The binder covers a largely helical surface of a BRA-3-like lectin from stony corals (Scleractinia), where aromatic and aliphatic side chains lie among charged ones. It is a 69-residue minibinder with three helices. All structures and binding outcomes here are computed, not measured.

Target: KQIFIDALKHLFTLYTGICQPGWDYFDGYCYFTSLLSSTWPTAETKCAKMGSNLVTVHNQEENVYIQHRHNGEKSWIGLNDRSVEGSFVWTKKGTSNFSYWAPNQPNNYTDQDCVHTLGAKNGYTWNDVSCDNCFKFTCFKDINECTVKSHRCDVNAACQNTEGSHNCICNAGYEGDGIKCL

Starting binder: QSMTALQQFIAAAQRLHDELAASPSEDAVDRFEDGIAAERRRLLRADPDDPEVHAFYRDVMRLIAEHRQ

This is the structural model for those sequences.
């Protein structure tokens, strides 16, 4: 029985960590690296069912990280022009000004193109193709900083998770910066 | 911010674990399992397809099954 009780405690510790089992932490987000290939729309649905989205790539360090996780295999990212042909946007209102297209990309297209990575052999660049192709994919989601950093907020403050961070806000009847509430 | 369903499930599981750890017995393991199943049912009424609730439940039940082998 003690072995089982200890195993339960270990499981809870994994689930209260920065990222849940099967997800990997990098620079403020948790990432899921798929083992199987899917079409872009199916990959987006799979990410959504895991409480996440296809990755929005914000910078080159993130771009290299996700591609290394796939061992250089092509993989879907959240960039697409499915809503307005020729107008590439990140899925689920992802915000990023970063792009890293391969030479002569994006090239001209069928309706509704989706974006995949090309790996280290192609300089970590991106290409657009029909969304009906099948590739592995990367999901990402915010860490819940409130779960892992709850001891930083005052006992009289509520933790509010924000994109890539968190805030402590004093409860009604208290004033302060959320770290100390009087 | 309100707790997510997964956060609620983990918190309930921790409370049930505290009860189990305080007075261990096979009856206490049975009560732990029953409490886990009840909390799962409660959380899935709000979102029957919540993948995080399902994944956590699967992992807890795997440990219970291993214990009973």
């Amino acid at each position: 029985k003690q072995i089982f009780i200890d195993a339960l405690k270990h499981l809870f510790t994994l689930y209260t960590g920065i990222c849940q089992p099967g997800w990997d932490y990098f620079d403020g987000y948790c990432y899921f690296t798929s083992l199987l290939s899917s079409t872009w729309p199916t990959a987006e649905t799979k990410c959504a069912k895991m409480g996440s989205n296809l990755v929005t790539v914000h910078n080159q360090e993130e771009n290299v990280y996700i591609q290394h996780r796939h061992n250089g295999e092509k993989s879907w990212i959240g960039l697409n022009d499915r809503s307005v042909e020729g107008s590439f946007v990140w899925t689920k209102k992802g915000t990023s000004n970063f792009s890293y297209w391969a030479p002569n990309q994006p090239n001209n297209y069928t309706d509704q193109d989706c974006v995949h990575t090309l790996g280290a052999k192609n300089g970590y660049t991106w290409n657009d193709v029909s969304c009906d192709n099948c590739f592995k994919f990367t999901c990402f989601k915010d860490i819940n900083e409130c779960t892992v950093k709850s001891h930083r907020c005052d006992v009289n403050a509520a933790c509010q998770n924000t994109e890539g961070s968190h805030n402590c806000i004093c409860n009604a009847g208290y004033e302060g910066d959320g770290i100390k509430c009087l | 911010q309100s707790m997510t369903a997964l956060q609620q499930f983990i918190a309930a599981a921790q409370r049930l674990h505290d009860e189990l750890a305080a007075s261990p017995s096979e009856d206490a393991v049975d009560r732990f399992e029953d409490g886990i199943a009840a909390e799962r049912r409660r959380l899935l009424r709000a979102d029957p397809d919540d993948p995080e609730v399902h994944a956590f439940y699967r992992d807890v039940m795997r440990l219970i099954a291993e214990h009973r082998q």

Each variant mutates the incumbent, the best binder so far, which at first is the starting design.

With aspartate in place of Ala13 and tryptophan in place of Glu26, does the binder hold on any differently?

Result: Yes, it is predicted to lose hold, and no reliable pose emerges. Ala13, in helix 1, lay against target Phe12, and Glu26, in helix 2, paired with target Lys1. A carboxylate beside an aromatic ring may be costly, though either mutation could be responsible.

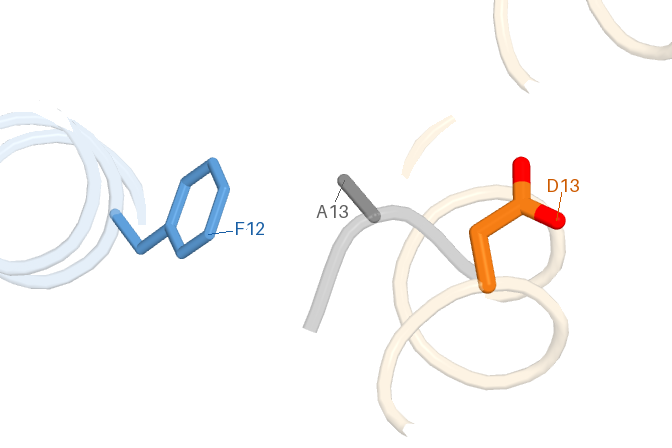
Aspartate in place of Ala13, overlaid on the earlier pose near Phe12, with the old side chain gray, the new orange and target residues blue. In every panel, a dashed line is a polar contact in that particular model; the text counts only contacts that most of the models share.

Do glutamate in place of Gln14 and isoleucine in place of Ala55 increase binding, decrease it or leave it unchanged?

Result: Predicted binding increases greatly, and this variant becomes the incumbent. Position 14 still rests on target Phe12. In helix 3, Ala55 only grazed target Tyr15, whereas isoleucine reaches target Phe26 and Glu61. That added packing is a plausible cause, although neither mutation is tested alone.

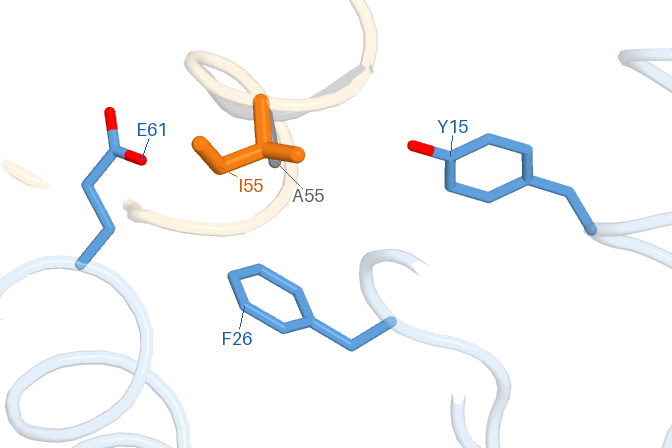
Isoleucine in place of Ala55, overlaid in the new pose, with target Tyr15, Phe26 and Glu61.

With tyrosine in place of Phe32 and leucine in place of Phe56, is binding tightened or loosened?

Result: Seemingly neither, in the model, so the incumbent stays. Position 32, in helix 2, keeps target Leu8 but loses Phe4. Leu56, in helix 3, retains target Phe12 and Tyr15 and adds Leu11, suggesting that an aliphatic side chain can serve here.

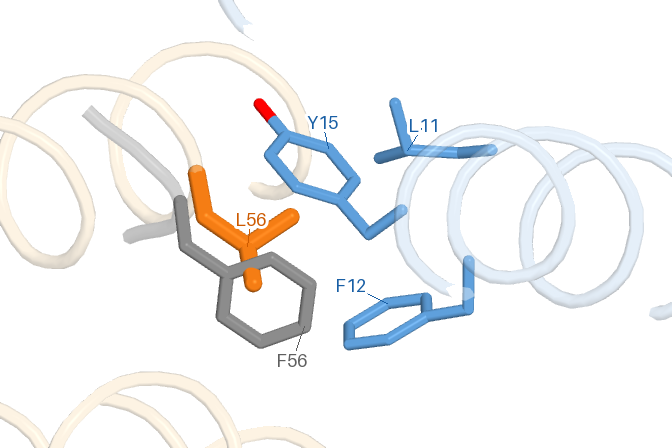
Leucine in place of Phe56, with target Leu11, Phe12 and Tyr15.

How does a variant with isoleucine in place of Val29 and tyrosine in place of Phe56 compare?

Result: It is predicted to bind much like the incumbent, which remains. Ile29 adds target Lys1 to its Phe4 contact, while Tyr56 keeps target Tyr15 and trades Phe12 for Leu11. Binder Glu26 loses its salt bridge without evident net cost.

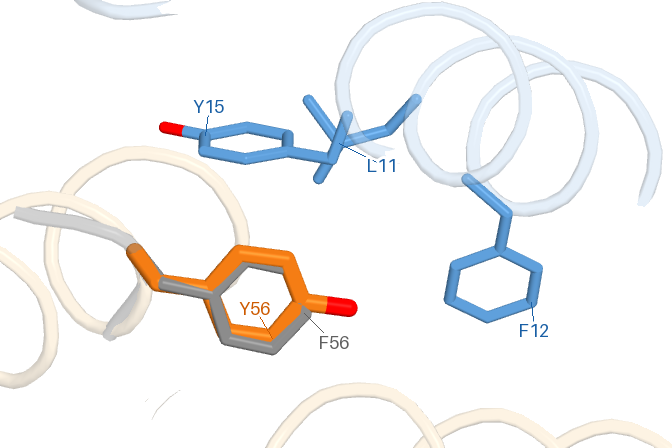
Tyrosine in place of Phe56, with target Leu11, Phe12 and Tyr15.

Does swapping in tyrosine in place of Leu6 and glycine in place of Ala21 alter the binder's hold?

Result: Yes, the modelled hold weakens, and both are dropped. Leu6 sat against target Tyr15, which tyrosine only brushes. Position 21 skims target Ile5 either way, but glycine may destabilize helix 1.

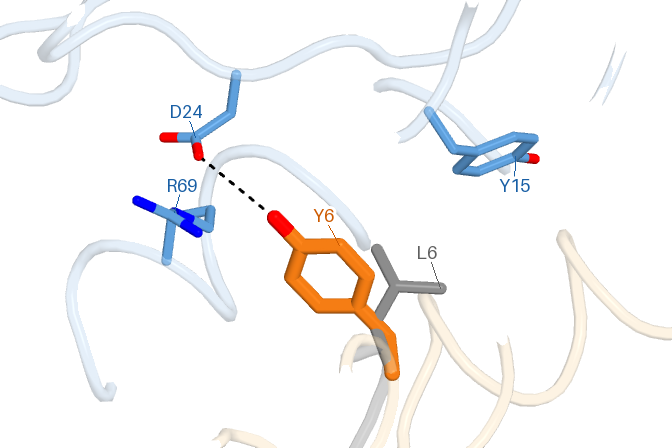
Tyrosine in place of Leu6, with target Tyr15, Asp24 and Arg69.

How would you classify the effect of tryptophan in place of Pro24 and threonine in place of Asp50?

Result: Predicted binding is essentially unchanged, and the incumbent stands. Both are loop positions. Trp24 adds target Phe4 to proline's contacts with Lys1 and Ile5, but binder Phe32 loses Phe4, perhaps offsetting this. Position 50 remains at the fringe of target His68.

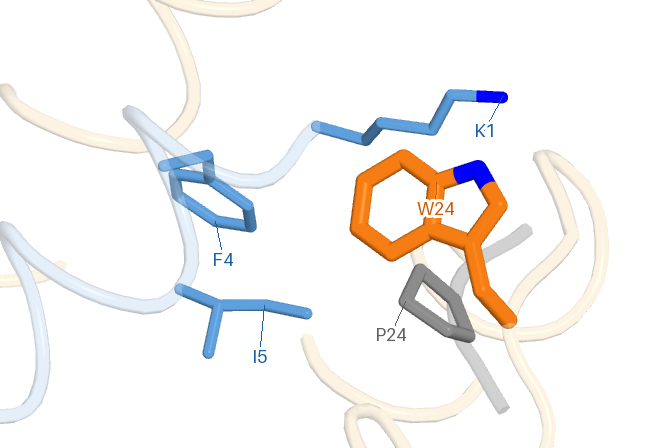
Tryptophan in place of Pro24, with target Lys1, Phe4 and Ile5.

Do asparagine in place of Ser25 and phenylalanine in place of Arg58 tighten or loosen binding?

Result: The model has it much loosened, so neither is kept. Ser25, in a loop, hardly met target Lys1, while Arg58, in helix 3, formed a salt bridge with target Asp27. Neither replacement makes lasting contact, and the lost charge pair seems the likelier cause.

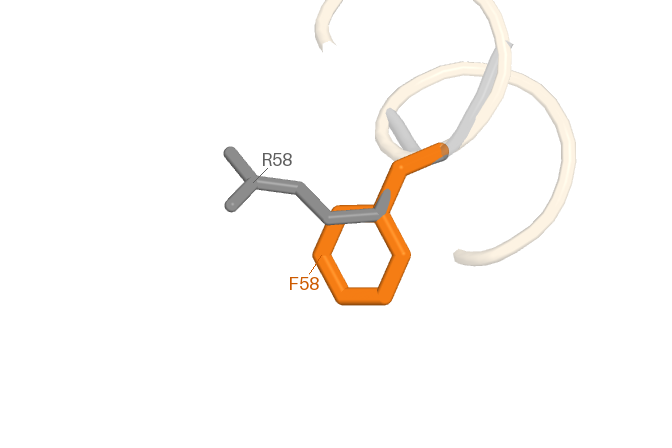
Phenylalanine in place of Arg58, overlaid in the new pose, with no target residue close enough to draw.

How does the binder fare with arginine in place of Ile10 and glutamine in place of Glu26?

Result: It is expected to bind more weakly than the incumbent and is set aside. Arg10 keeps isoleucine's contacts with target Tyr15 and Thr16, adding a hydrogen bond to the Tyr15 backbone. Gln26 loses the bridge to target Lys1. That bridge has vanished harmlessly before, so partly burying arginine's charge may contribute.

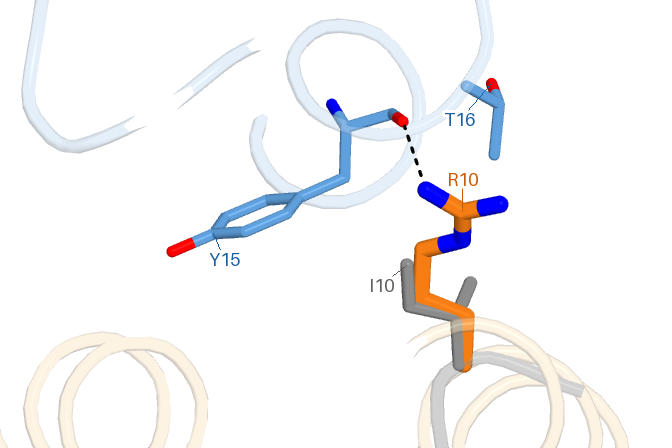
Arginine in place of Ile10, with target Tyr15 and Thr16.

Is the hold any different with aspartate in place of Pro24 and glutamine in place of Ile55?

Result: Yes, it is predicted to slacken, leaving the incumbent in place. Asp24 gives up target Ile5 and scarcely reaches Lys1. Gln55 keeps target Phe26 but exchanges Glu61 for Asp27. Polar side chains probably suit these packing sites less well.

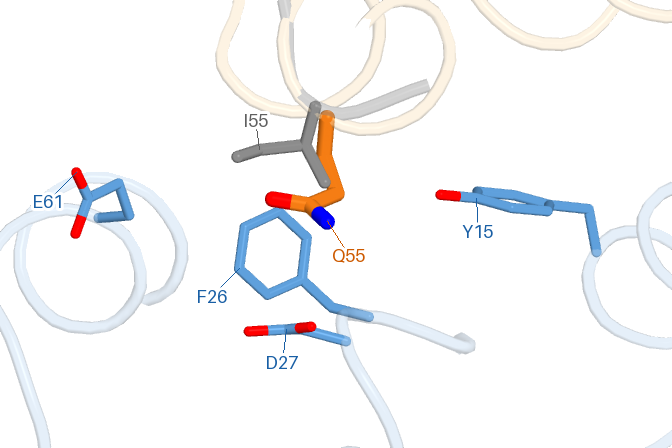
Glutamine in place of Ile55, with target Tyr15, Phe26, Asp27 and Glu61.

Is binding increased, decreased or unchanged by alanine in place of Glu14 and glycine in place of Asp59?

Result: Computed binding decreases sharply, and the variant is discarded. Ala14 loses most of the contact with target Phe12. Gly59 forfeits a hydrogen bond to target Tyr15 and most packing on Leu11, and may weaken helix 3. These losses apparently outweigh removing a negative charge near target Asp27.

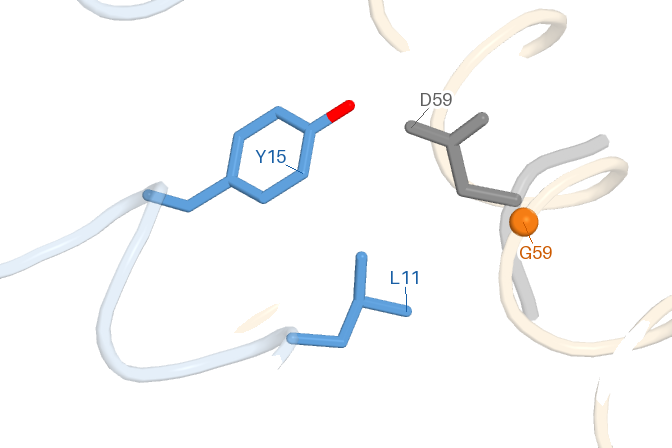
Glycine in place of Asp59, with target Leu11 and Tyr15.

With phenylalanine in place of Ala13 and arginine in place of His17, is binding tighter or looser?

Result: Tighter, by the look of the prediction, making this the incumbent. Alanine touched only target Phe12, while Phe13 also covers Leu8 and Leu11. Arg17 keeps target Leu8 and Lys9 but loses histidine's Phe12 contact and its packing and backbone hydrogen bond with Ile5. Fuller hydrophobic coverage may explain the gain.

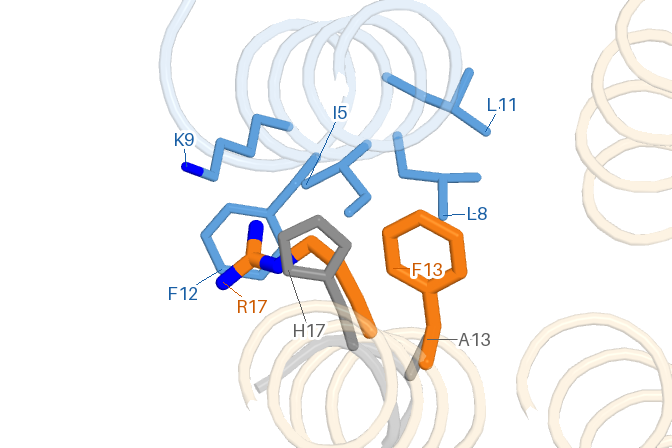
Phenylalanine in place of Ala13 and arginine in place of His17, with target Ile5, Leu8, Lys9, Leu11 and Phe12.

How do serine in place of Glu52 and proline in place of Val60 compare with the incumbent?

Result: Predicted binding is far weaker, with no dependable pose, so both are dropped. Glu52 leaned on target Tyr65, and Val60 only grazed target Leu11. Proline lacks a backbone amide hydrogen and probably disrupts helix 3.

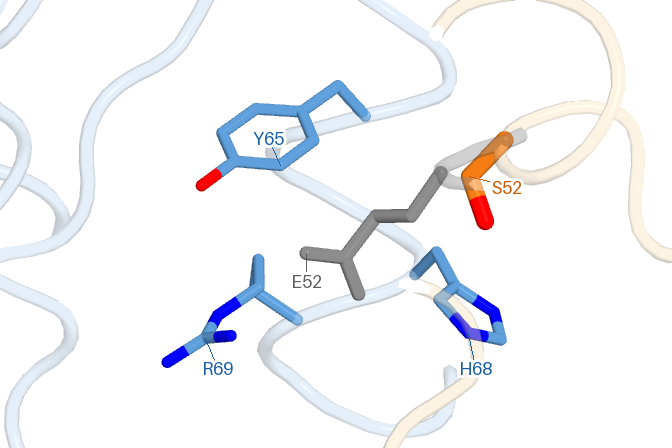
Serine in place of Glu52, with target Tyr65, His68 and Arg69.

With glutamate in place of Ala21 and tyrosine in place of His67, does the hold change?

Result: Not really, according to the model, and the incumbent stays. Glu21 keeps target Ile5 and gains a salt bridge to Lys9. Tyr67, in helix 3, meets target Lys1 and Phe4 as histidine did. Packing lost at binder Pro24 and Leu63 may cancel any benefit.

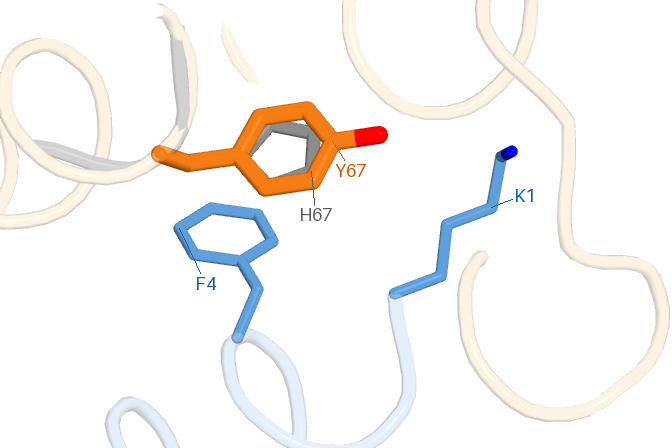
Tyrosine in place of His67, with target Lys1 and Phe4.

Which way does binding move with valine in place of Asp47 and tyrosine in place of Phe56?

Result: It decreases greatly in the prediction, with no trustworthy pose, and neither is retained. Asp47 only skimmed target His68, while Phe56 lay on target Leu11 and Tyr15. Tyr56 was tolerated earlier, so valine may upset its loop, or Phe13 may now leave less room for tyrosine. The contacts cannot settle this.

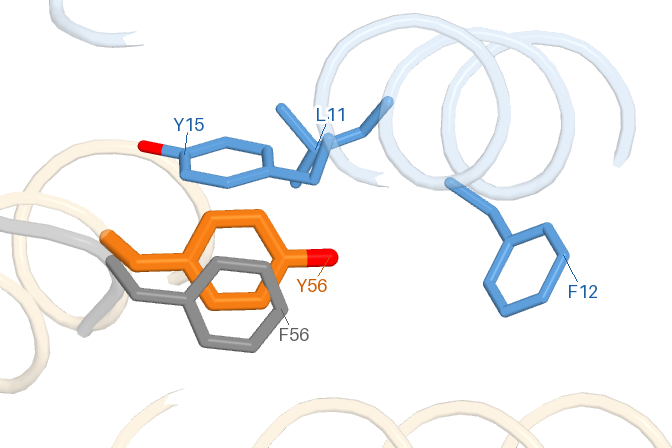
Tyrosine in place of Phe56, overlaid on the earlier pose, with target Leu11, Phe12 and Tyr15.

Is binding tightened or loosened by asparagine in place of Pro24 and arginine in place of Glu52?

Result: Loosened, the model suggests, so the incumbent remains. Asn24 loses target Ile5, as aspartate did. Arg52 still meets target Tyr65 but brings positive charge near target Arg69, which probably repels it.

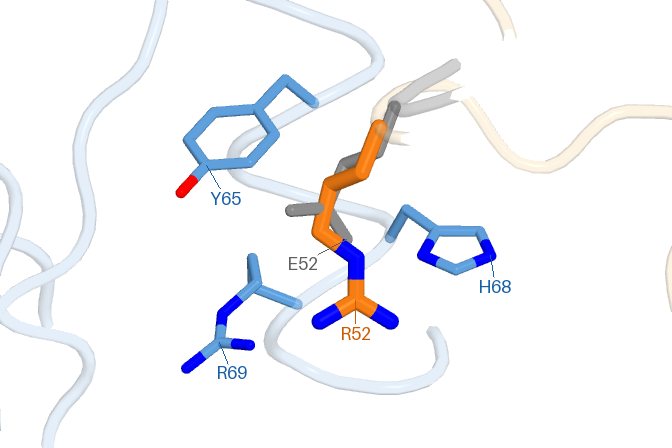
Arginine in place of Glu52, with target Tyr65, His68 and Arg69.

How does a variant with leucine in place of Phe32 and methionine in place of Leu63 bind?

Result: Far more weakly than the incumbent, by prediction, and it is discarded without a credible pose. Phe32 covered target Phe4 and Leu8, and Leu63 nestled among target Phe4, Ala7, Leu8 and Leu11. Both replacements are hydrophobic, so shape probably matters here.

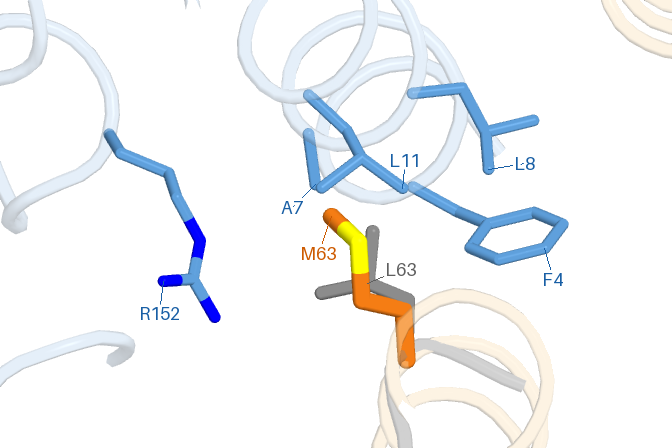
Methionine in place of Leu63, overlaid on the earlier pose, with target Phe4, Ala7, Leu8, Leu11 and Arg152.

Do methionine in place of Phe13 and glycine in place of Arg17 change the binder's hold?

Result: Not really; the predicted hold is about the same, and the incumbent stays. Met13 keeps only target Phe12, while Gly17 loses target Lys9 and hardly touches Leu8. The contacts do not explain this tolerance, which casts doubt on crediting the earlier gain to phenylalanine's wider reach.

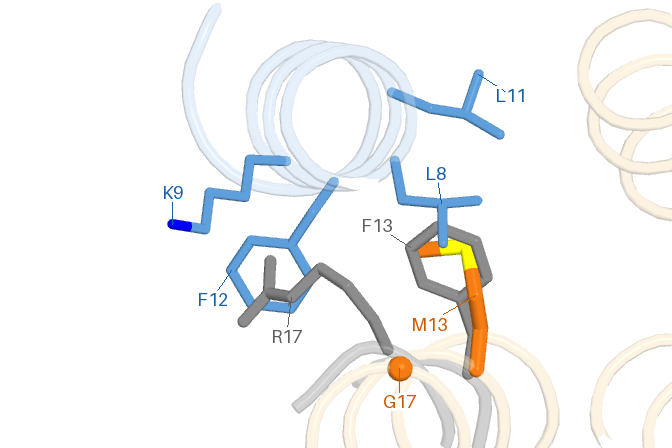
Methionine in place of Phe13 and glycine in place of Arg17, with target Leu8, Lys9, Leu11 and Phe12.

The best design overall carries Phe13, Glu14, Arg17 and Ile55. It has a confidently modelled interface and is predicted to bind far better than the start.

Final binder: QSMTALQQFIAAFERLRDELAASPSEDAVDRFEDGIAAERRRLLRADPDDPEVHIFYRDVMRLIAEHRQ

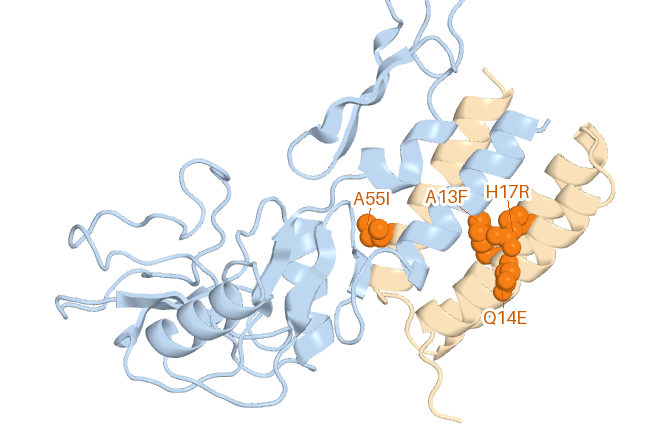
The final complex, with the target pale blue, the binder pale orange and side chains that differ from the start as orange spheres.

What does this target want from a binder?

The predictions favor close hydrophobic coverage of target Phe4, Ile5, Leu8, Leu11, Phe12 and Tyr15. On the binder, that means Leu6, Ile10, Leu63, an aromatic ring at 32, and nonpolar side chains at 13, 24 and 56, with Ile55 extending to target Phe26. Among polar residues, they favor binder Arg58 beside target Asp27 and Glu61, binder Asp59 hydrogen-bonding to target Tyr15, and binder Glu14 against target Phe12.

They disfavor small polar residues at binder positions 13 and 24, positive charge near target Arg69, and proline or glycine within helix 3. Extra contacts alone do not ensure better predicted binding, and because the mutations come in pairs, each single-position preference remains an inference.